# Mutating an 80-residue minibinder against an anti-sigma factor antagonist, one step at a time

The target is an anti-sigma factor antagonist from a Planctomycetota bacterium.

Target sequence: MEKKKRRLLCEPHGEVTVVYFVERKILDELNIKEIGDELFDLIDNHGKKKLLINFENVEYLSSAALGKLITLNKKIYAEKGQLRLCRINPTIFEVFRITKLDKLFEIYDDEPSALEAFK

Starting minibinder: DEEEEEEERIMRRWIKVADKLFAVLFRLARYRRRGRGSRREIAAIEARLRRLARELQPILEQLLRVMGDEELAYRFRARQ

Computed backbone of the complex, before any changes:
């Protein structure tokens, strides 16, 4: 088991770390826990303070996965960092809207506009 | 500690209500996509969705207060 399966792909863009999800459906409890661990690790162990999460590959997102994002927001804010989201498809965006998480997170239509906002 | 246990408890509550809301949201989307359901049936589902959203909002606010800076939130309220 030492060959750990990664749930996230991370690419640097200047000071910003752009994060992509490997899985299209973020529903499984183990998957969600590992995704959370990887996200938190970026802050806790790699000192990342500017994160852009790009949802282009994500088709489904559970309430538990949203819970991890809320916790991530807390962690990045505590480090005086910035968290932005982009490329959320309309079905998933409706979830953000009805839960009022669209008021909590800074959400952008595409990656270039989101990256511009970190300046 | 007690604050971490409270945060976890509130998060579990949030998730439980959010699960219900997602189920209703997806049911409404199915009704609209298929063109089925009277105006009355659609309105009833929408009313249930609004009730769940209203239930969820104070849980989210409580969660953010426990997680975030309560002093900052207090200062914003004091300036109103």
């Amino acid at each position: 088991m030492e060959k750990k399966k990664r749930r996230l792909l991370c690419e640097p863009h200047g000071e910003v770390t752009v994060v992509y999800f490997v899985e299209r459906k973020i529903l499984d409890e183990l998957n969600i826990k590992e995704i959370g661990d990887e996200l938190f690790d970026l802050i806790d162990n790699h000192g990342k303070k500017k994160l852009l999460i790009n949802f282009e590959n994500v088709e489904y997102l559970s309430s538990a996965a949203l819970g991890k994002l809320i916790t991530l927001n807390k962690k990045i804010y505590a480090e005086k960092g910035q968290l932005r989201l982009c490329r959320i498809n309309p079905t998933i965006f409706e979830v953000f809207r009805i839960t009022k998480l669209d008021k909590l997170f800074e959400i952008y239509d595409d990656e270039p506009s989101a990256l511009e906002a970190f300046k | 500690d007690e604050e971490e246990e409270e945060e976890e408890r509130i998060m579990r509550r949030w998730i439980k209500v959010a699960d219900k809301l997602f189920a209703v949201l997806f049911r409404l989307a199915r009704y609209r996509r298929r063109g089925r359901g009277s105006r009355r049936e659609i309105a009833a589902i929408e009313a249930r969705l609004r009730r769940l959203a209203r239930e969820l909002q104070p849980i989210l606010e409580q969660l953010l207060r426990v997680m975030g800076d309560e002093e900052l939130a207090y200062r914003f309220r004091a300036r109103q």

Every structure and every outcome below is computed; no one has measured binding for any of these designs, so read each verdict as a prediction.

## Step 1: W14L and A18F

The starting design is the first current lead. Both mutations sit in the binder's helix 1. W14 lies against the target's S63, L66, I70 and L101, while A18 only grazes S63. W14L shortens the large aromatic, and A18F adds a new one four residues along.

The double mutant is expected to be a much weaker binder, so the lead stays as it is. F18 takes over all four of W14's target contacts, and L14 is left brushing I70. Elsewhere, the binder's E7 loses its salt bridge with the target's K74, and L64 loses L104. A likely reading is that moving the aromatic group disturbs the surrounding fit, though the pair can't be split into separate effects.

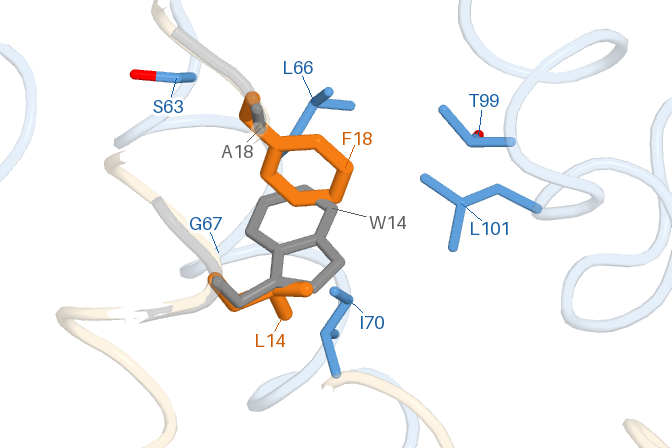
Close-up of W14L and A18F with target residues S63, L66, G67, I70, T99 and L101; old side chains are gray, new ones orange and the target's blue. Throughout, dashed lines are the polar contacts of just the one model drawn; the discussion ignores those that don't recur across predictions.

## Step 2: I15V and L21F

Two more helix 1 positions change. I15 rests on the target's S63 and A64, and L21 lightly touches I98 and T99. I15V trims a branched side chain slightly; L21F puts an aromatic ring in place of leucine.

This pair underperforms the current lead in silico by a wide margin and is not kept. V15 still covers S63 and A64, and its backbone now hydrogen-bonds to S63. F21 settles on I98, while L49 in helix 2 loses that same residue and L25 loses E94. Perhaps the bulkier ring crowds its neighbors around I98, but the two mutations were only tried together.

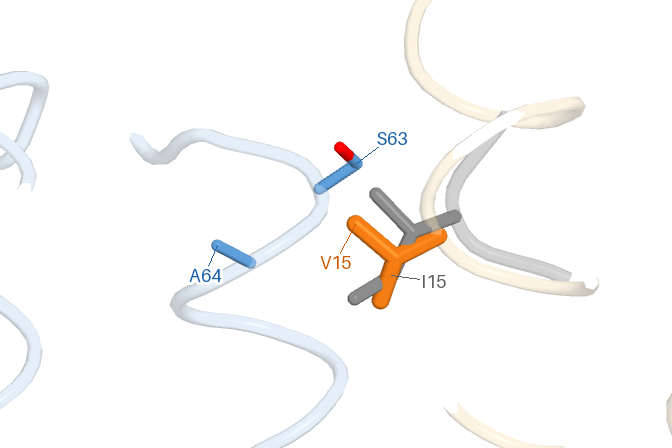
Close-up of I15V with target residues S63 and A64.

## Step 3: L25I and L56A

L25, in helix 1, covers the target's E94 and V95. L56, in helix 2, sits on T99. L25I keeps the size and greasiness but moves the branch point; L56A removes most of the side chain.

The model sees about the same binding as for the current lead, which is retained. I25 keeps E94 and V95 and adds T91, while A56 no longer reaches the target. F22 and F26 gain contacts with L61 and T91, and W14 loses S63. The gains may offset the loss at T99, which would make L56's contact a modest contributor here.

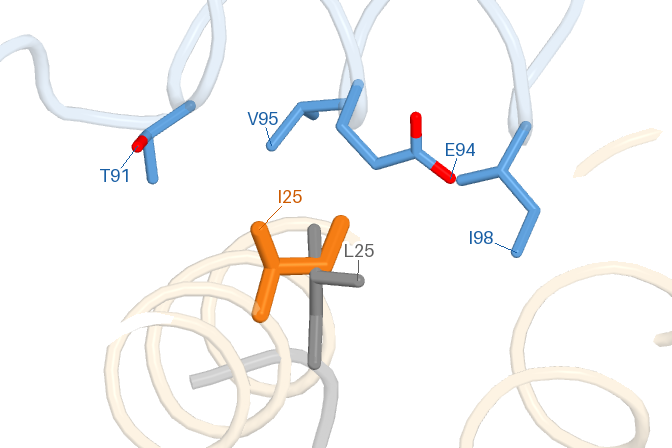
Close-up of L25I with target residues T91, E94, V95 and I98.

## Step 4: W14F and L21W

W14 still spans S63, L66, I70 and L101 in the lead, and L21 still just grazes I98 and T99. W14F swaps in a smaller aromatic, and L21W introduces the largest one.

The combination is predicted to destabilize the complex strongly, and the lead is unchanged. F14 keeps only I70 of the four target residues. W21 reaches V95 and I98, but helix 2 loses two contacts: L49 with I98 and L56 with T99. Phenylalanine is probably too small to fill tryptophan's place, and a bulky residue at 21 may push on helix 2. Either could matter more.

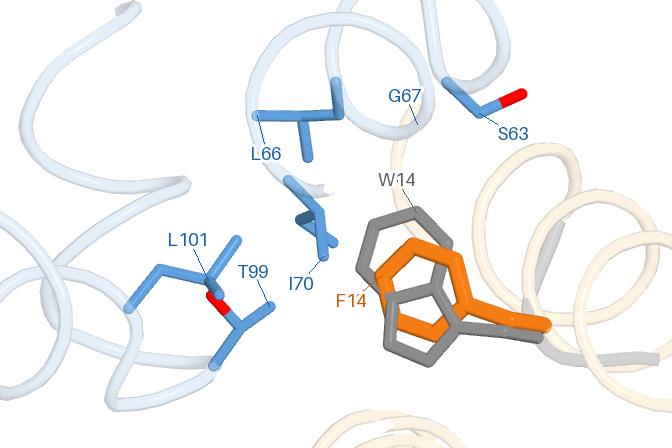
Close-up of W14F with target residues S63, L66, G67, I70, T99 and L101.

## Step 5: L49F

This is a single mutation in helix 2. L49 rests against the target's I98, and L49F replaces it with a flat aromatic ring.

L49F is expected to be a weaker binder than the current lead, and it is dropped. F49 still sits on I98, and no other contact changes, so the contact list doesn't explain the drop. The ring's extra size may simply fit less well.

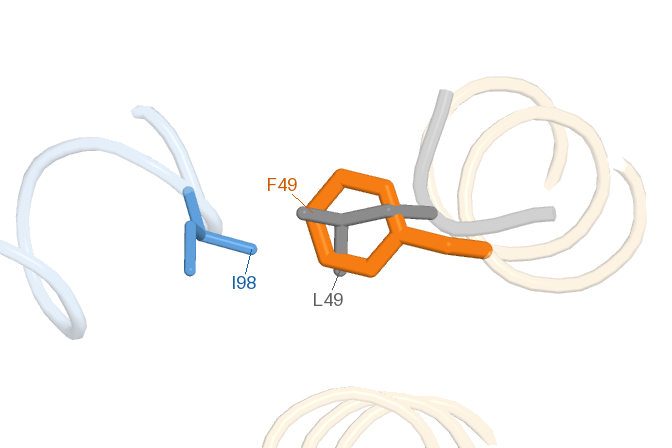
Close-up of L49F with target residue I98.

## Step 6: I15V and L21Q

I15V returns, this time with a polar partner. In the lead, I15 covers S63 and A64, and L21 has its light touch on I98 and T99. L21Q replaces a greasy side chain with an amide.

The double mutant underperforms in silico, and the lead stands. V15 again keeps S63 and A64 and gains a backbone hydrogen bond to S63. Q21's side chain hydrogen-bonds to the backbone of I98 and also lies against that residue, yet L49 loses I98 once more. One added hydrogen bond may not repay the lost greasy contact. I15V is common to this step and step 2, so its own effect remains open.

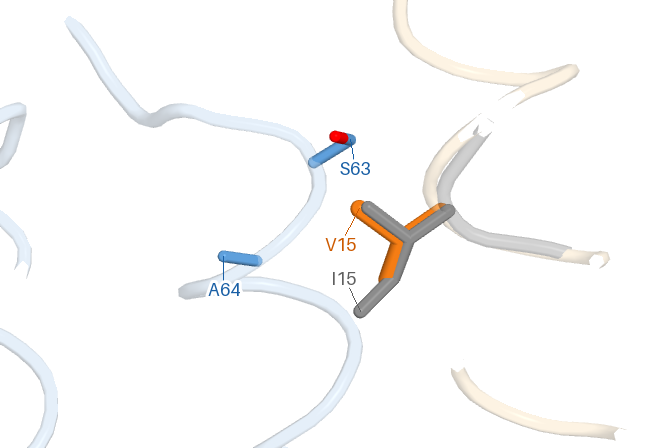
Close-up of I15V with target residues S63 and A64.

## Step 7: L25R and A53P

L25 covers E94 and V95 from helix 1; A53, in helix 2, only brushes I98. L25R brings in a long positive charge near the target's acidic E94, and A53P puts a proline within a helix.

The result is predicted to destabilize the complex, and neither mutation is carried forward. R25 only skims T91, E94, V95 and I98, with no salt bridge to E94. P53 gains I98, but L49 loses it, and W14 loses S63. Arginine may be a poor substitute for a greasy residue beside V95, and proline tends to disturb helices; the pairing leaves both explanations possible.

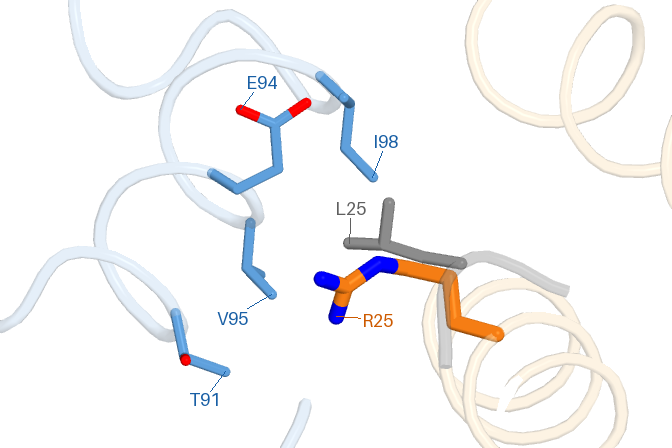
Close-up of L25R with target residues T91, E94, V95 and I98.

## Step 8: E55Q

E55 is in helix 2 and makes no lasting contact with the target. E55Q removes its negative charge while keeping nearly the same shape.

Predicted binding is essentially level with the current lead, which stays in place. Q55 doesn't contact the target either, and nothing else shifts. That fits a position outside the interface, where losing one charge matters little.

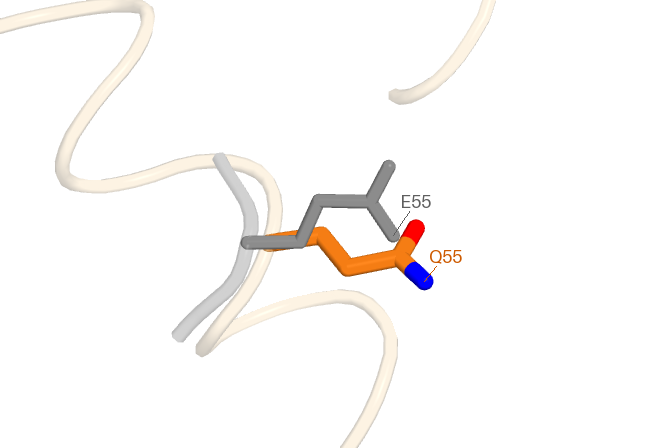
Close-up of E55Q, with no target residue close enough to be drawn.

## Step 9: L56Y and L64E

Both positions are in helix 2. L56 sits on the target's T99, and L64 on L104. L56Y adds a large ring with a hydroxyl, and L64E turns a greasy side chain into a charged one.

This version is expected to be a much weaker binder, so the lead is unchanged. Y56 keeps T99 and its side chain hydrogen-bonds to that residue's backbone, but E64 makes no lasting target contact. L49, L60 and M67 also lose I98, L101 and I70 respectively. A charge facing the greasy L104 is a plausible cost, though the tyrosine could share the blame.

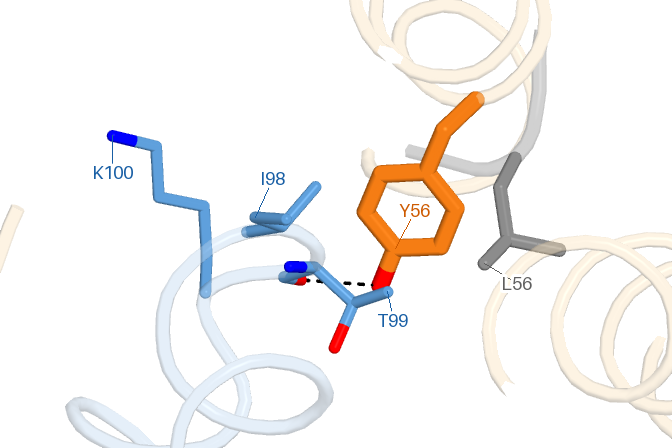
Close-up of L56Y with target residues I98, T99 and K100.

## Step 10: Q57E and M67Q

Q57 grazes the target's K100, and M67 covers I70, T71 and K74; both are in helix 2. Q57E adds a negative charge near a lysine, while M67Q makes a greasy position polar.

The pair is predicted to bind about as well as the current lead, and isn't adopted. E57 lies more firmly against K100, without a salt bridge. Q67 keeps only K74, but L63 picks up I70. These shifts may balance, with opposite charges at 57 and K100 helping to offset what M67 gives up.

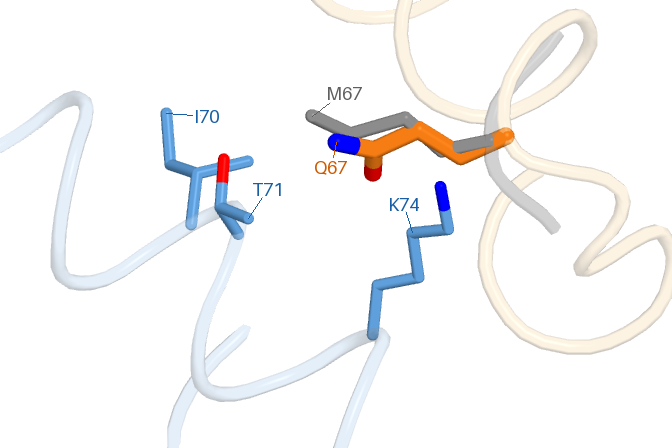
Close-up of M67Q with target residues I70, T71 and K74.

## Step 11: D69M

D69 is in the loop between helices 2 and 3 and has no lasting contact with the target. D69M replaces its short, charged side chain with a long, flexible, greasy one.

D69M outperforms the lead in silico and becomes the new current lead. M69 now lies against the target's N73, K74 and Y77, and I15 gains a backbone hydrogen bond to S63. Since this mutation was made alone, the predicted gain belongs to it. The likely reason is the added contact, especially with the aromatic Y77.

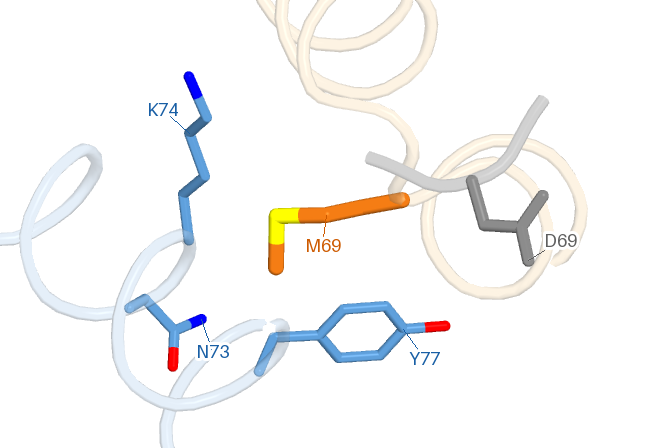
Close-up of D69M with target residues N73, K74 and Y77.

## Step 12: M11Q and L60I

Starting from the lead with M69, M11 in helix 1 covers the target's G67 and I70, and L60 in helix 2 rests on L101. M11Q makes the first position polar; L60I only reshapes the second.

The double mutant is predicted to destabilize the complex strongly, and the M69 design remains the lead. Q11 merely brushes G67 and T71, while I60 keeps L101. W14 loses L101, and I15 loses its backbone hydrogen bond to S63. Losing M11's greasy cover over I70 is the more visible change, but the step doesn't isolate it.

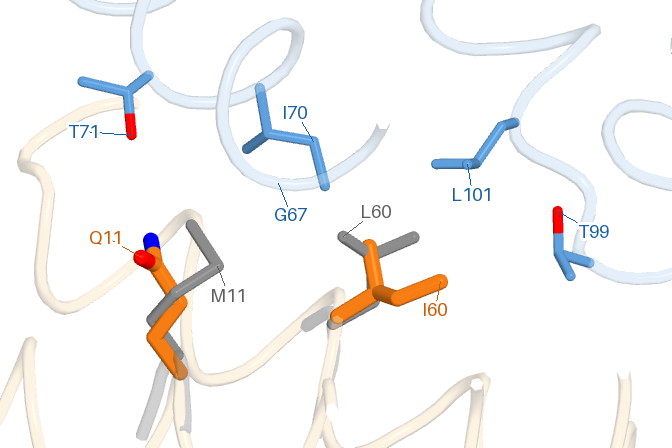
Close-up of M11Q and L60I with target residues G67, I70, T71, T99 and L101.

## Step 13: F22M and L72V

F22, in helix 1, covers S62, S63, L66, V95 and T99. L72, in helix 3, touches Y77 and L104. F22M trades a rigid ring for a flexible chain, and L72V shortens a greasy residue.

This pair is expected to be a stronger binder, and both mutations join D69M in the new current lead. M22 holds S62, S63 and V95 and adds Y60, but gives up L66 and T99. V72 keeps Y77 and loses L104. Elsewhere, Q57 gains K100, L60 moves from L101 to I70, and R79's side chain hydrogen-bonds to the backbone of K103. Methionine's flexibility may suit this mixed surface, but credit can't be divided between the two.

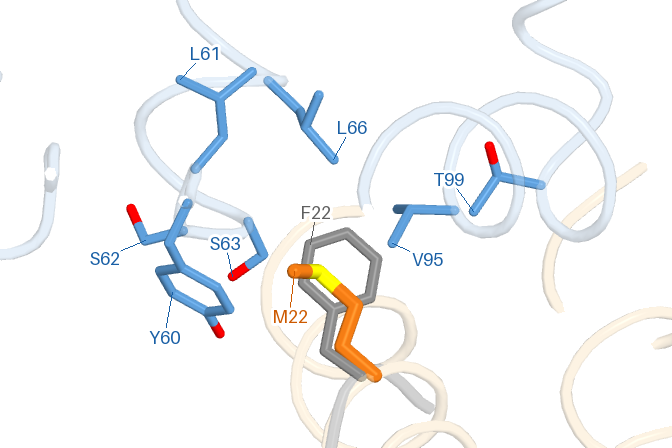
Close-up of F22M with target residues Y60, L61, S62, S63, L66, V95 and T99.

## Step 14: E71D

E71, in helix 3, lightly touches the target's Y77. E71D keeps the negative charge on a shorter side chain.

The model predicts no real change, so the three-mutation lead stays. D71 gains a hydrogen bond to Y77 and sits more closely against it. Meanwhile, R79 loses its hydrogen bond to K103's backbone, and Q57 loses K100. The local gain is probably offset by these losses.

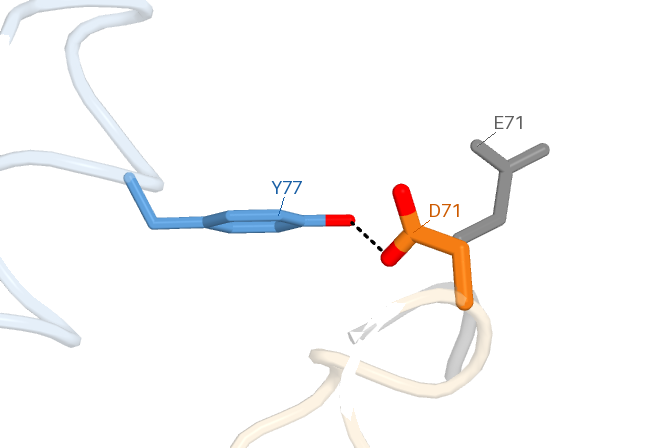
Close-up of E71D with target residue Y77.

## Step 15: L49I and L60N

Both positions are in helix 2. L49 rests on I98, and L60 now rests on I70. L49I moves the branch point, and L60N replaces a greasy side chain with a short polar one.

The pair underperforms in silico, and the lead is unchanged. I49 keeps I98. N60 leaves I70, and its side chain hydrogen-bonds to the backbone of T99. M22 and F26 both lose Y60, and V72 loses Y77. Swapping greasy contact for a polar one is a plausible cost at 60, but L49I may contribute.

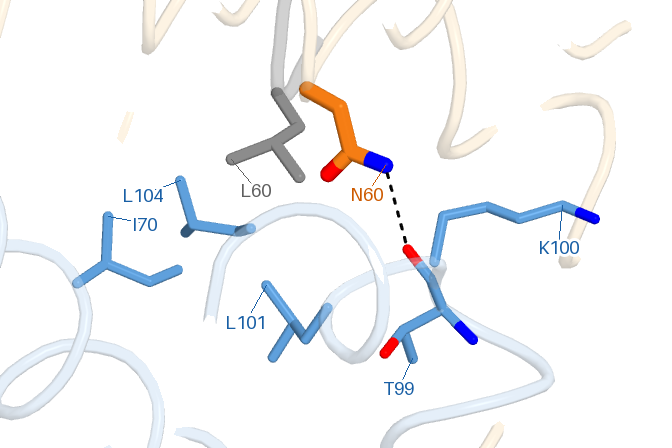
Close-up of L60N with target residues I70, T99, K100, L101 and L104.

## Step 16: M11A and L49H

M11 covers G67 and I70 from helix 1, and L49 sits on I98 from helix 2. M11A cuts the first side chain short; L49H makes the second polar and aromatic.

This version is expected to be a weaker binder, and it is set aside. A11 no longer reaches the target, whereas H49 still touches I98. M22 and F26 lose Y60 again. Alanine is probably too small to cover I70, and histidine less suited than leucine to a greasy neighbor, with no way to rank the two.

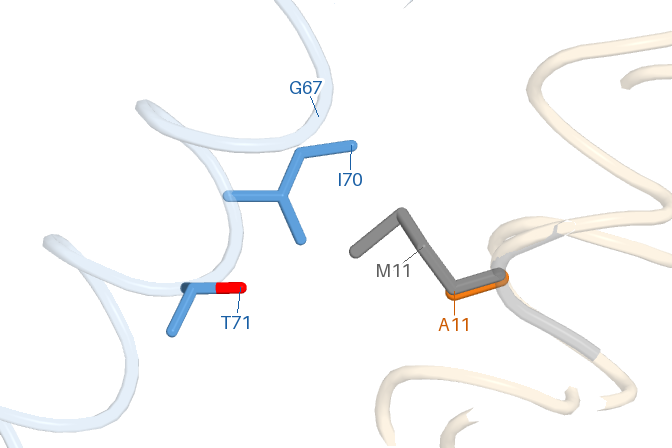
Close-up of M11A with target residues G67, I70 and T71.

## Step 17: L25F and E71D

L25 covers E94 and V95, and E71 lightly touches Y77. L25F enlarges the greasy side chain in helix 1, and E71D returns in helix 3.

Predicted binding again comes out about equal to the current lead, which is kept. F25 holds E94 and V95 and adds I98, while F26 loses V95. D71 forms the same hydrogen bond to Y77 as before. Position 25 seems to have room for a ring, with one greasy contact replacing another.

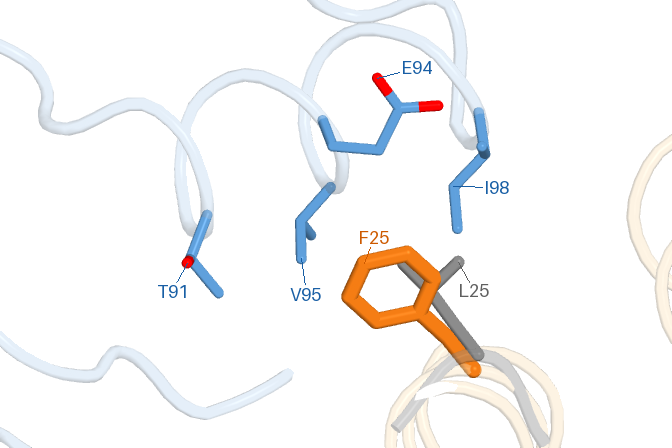
Close-up of L25F with target residues T91, E94, V95 and I98.

## Step 18: Q57R

Q57, in helix 2, lies against the target's K100. Q57R lengthens the side chain and gives it a positive charge.

The prediction is a near tie, so the lead does not change. R57 still lies against K100 despite the like charges, while M22 and F26 lose Y60 and L60 loses I70. Arginine's length may let it tolerate the nearby lysine, but the contacts alone don't settle why these losses cost so little.

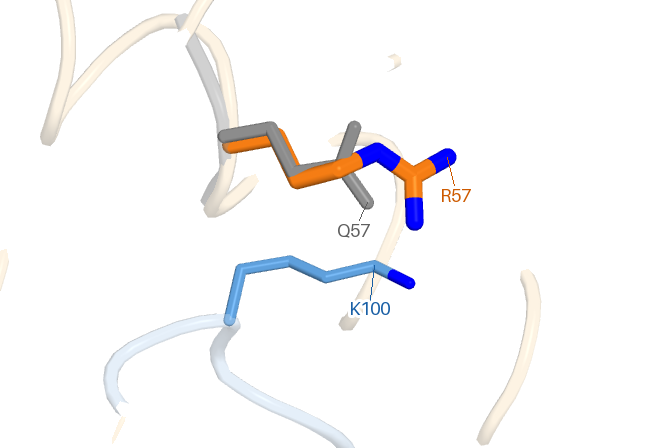
Close-up of Q57R with target residue K100.

## The final design

The best design overall is the lead from step 13, carrying D69M, F22M and L72V. It is predicted to bind better than the starting design.

Final minibinder: DEEEEEEERIMRRWIKVADKLMAVLFRLARYRRRGRGSRREIAAIEARLRRLARELQPILEQLLRVMGMEEVAYRFRARQ

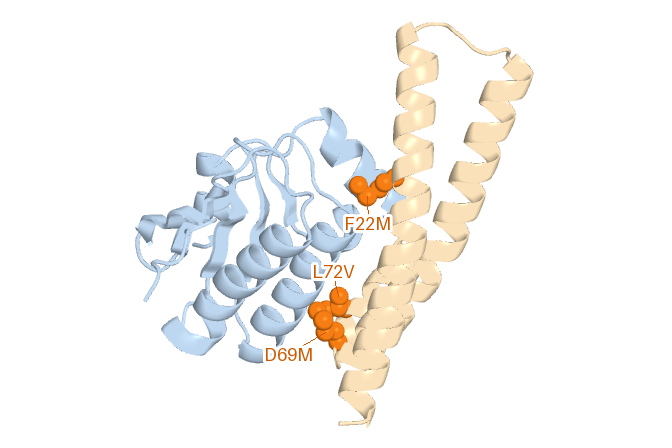
The whole final complex, with the target pale blue, the binder pale orange and the side chains that differ from the start shown as orange spheres.

## What this target wants from a binder

The predictions favor a largely greasy interface. In helix 1, keep W14 across the target's L66, I70 and L101: both smaller replacements came with large predicted losses, though always beside a second mutation. Keep M11 over G67 and I70, since glutamine and alanine both fared worse, again in pairs. Position 25 needs a greasy side chain near V95; isoleucine and phenylalanine were tolerated, while arginine, paired with a proline, was not.

In helix 2, leucine is the safest choice at 49, facing I98. Phenylalanine alone was predicted to weaken binding, and isoleucine and histidine did no better in pairs. Leucines 60 and 64 also look worth keeping, with less certainty. Position 57, beside K100, is more forgiving of polar and charged side chains.

The clearest single gain is a long, greasy methionine at 69, reaching N73, K74 and Y77. Methionine at 22 with valine at 72 also helps as a pair. Avoid extra bulk or polarity at 21, where every tested pair lost ground, and don't count on a new hydrogen bond to make up for lost greasy contact.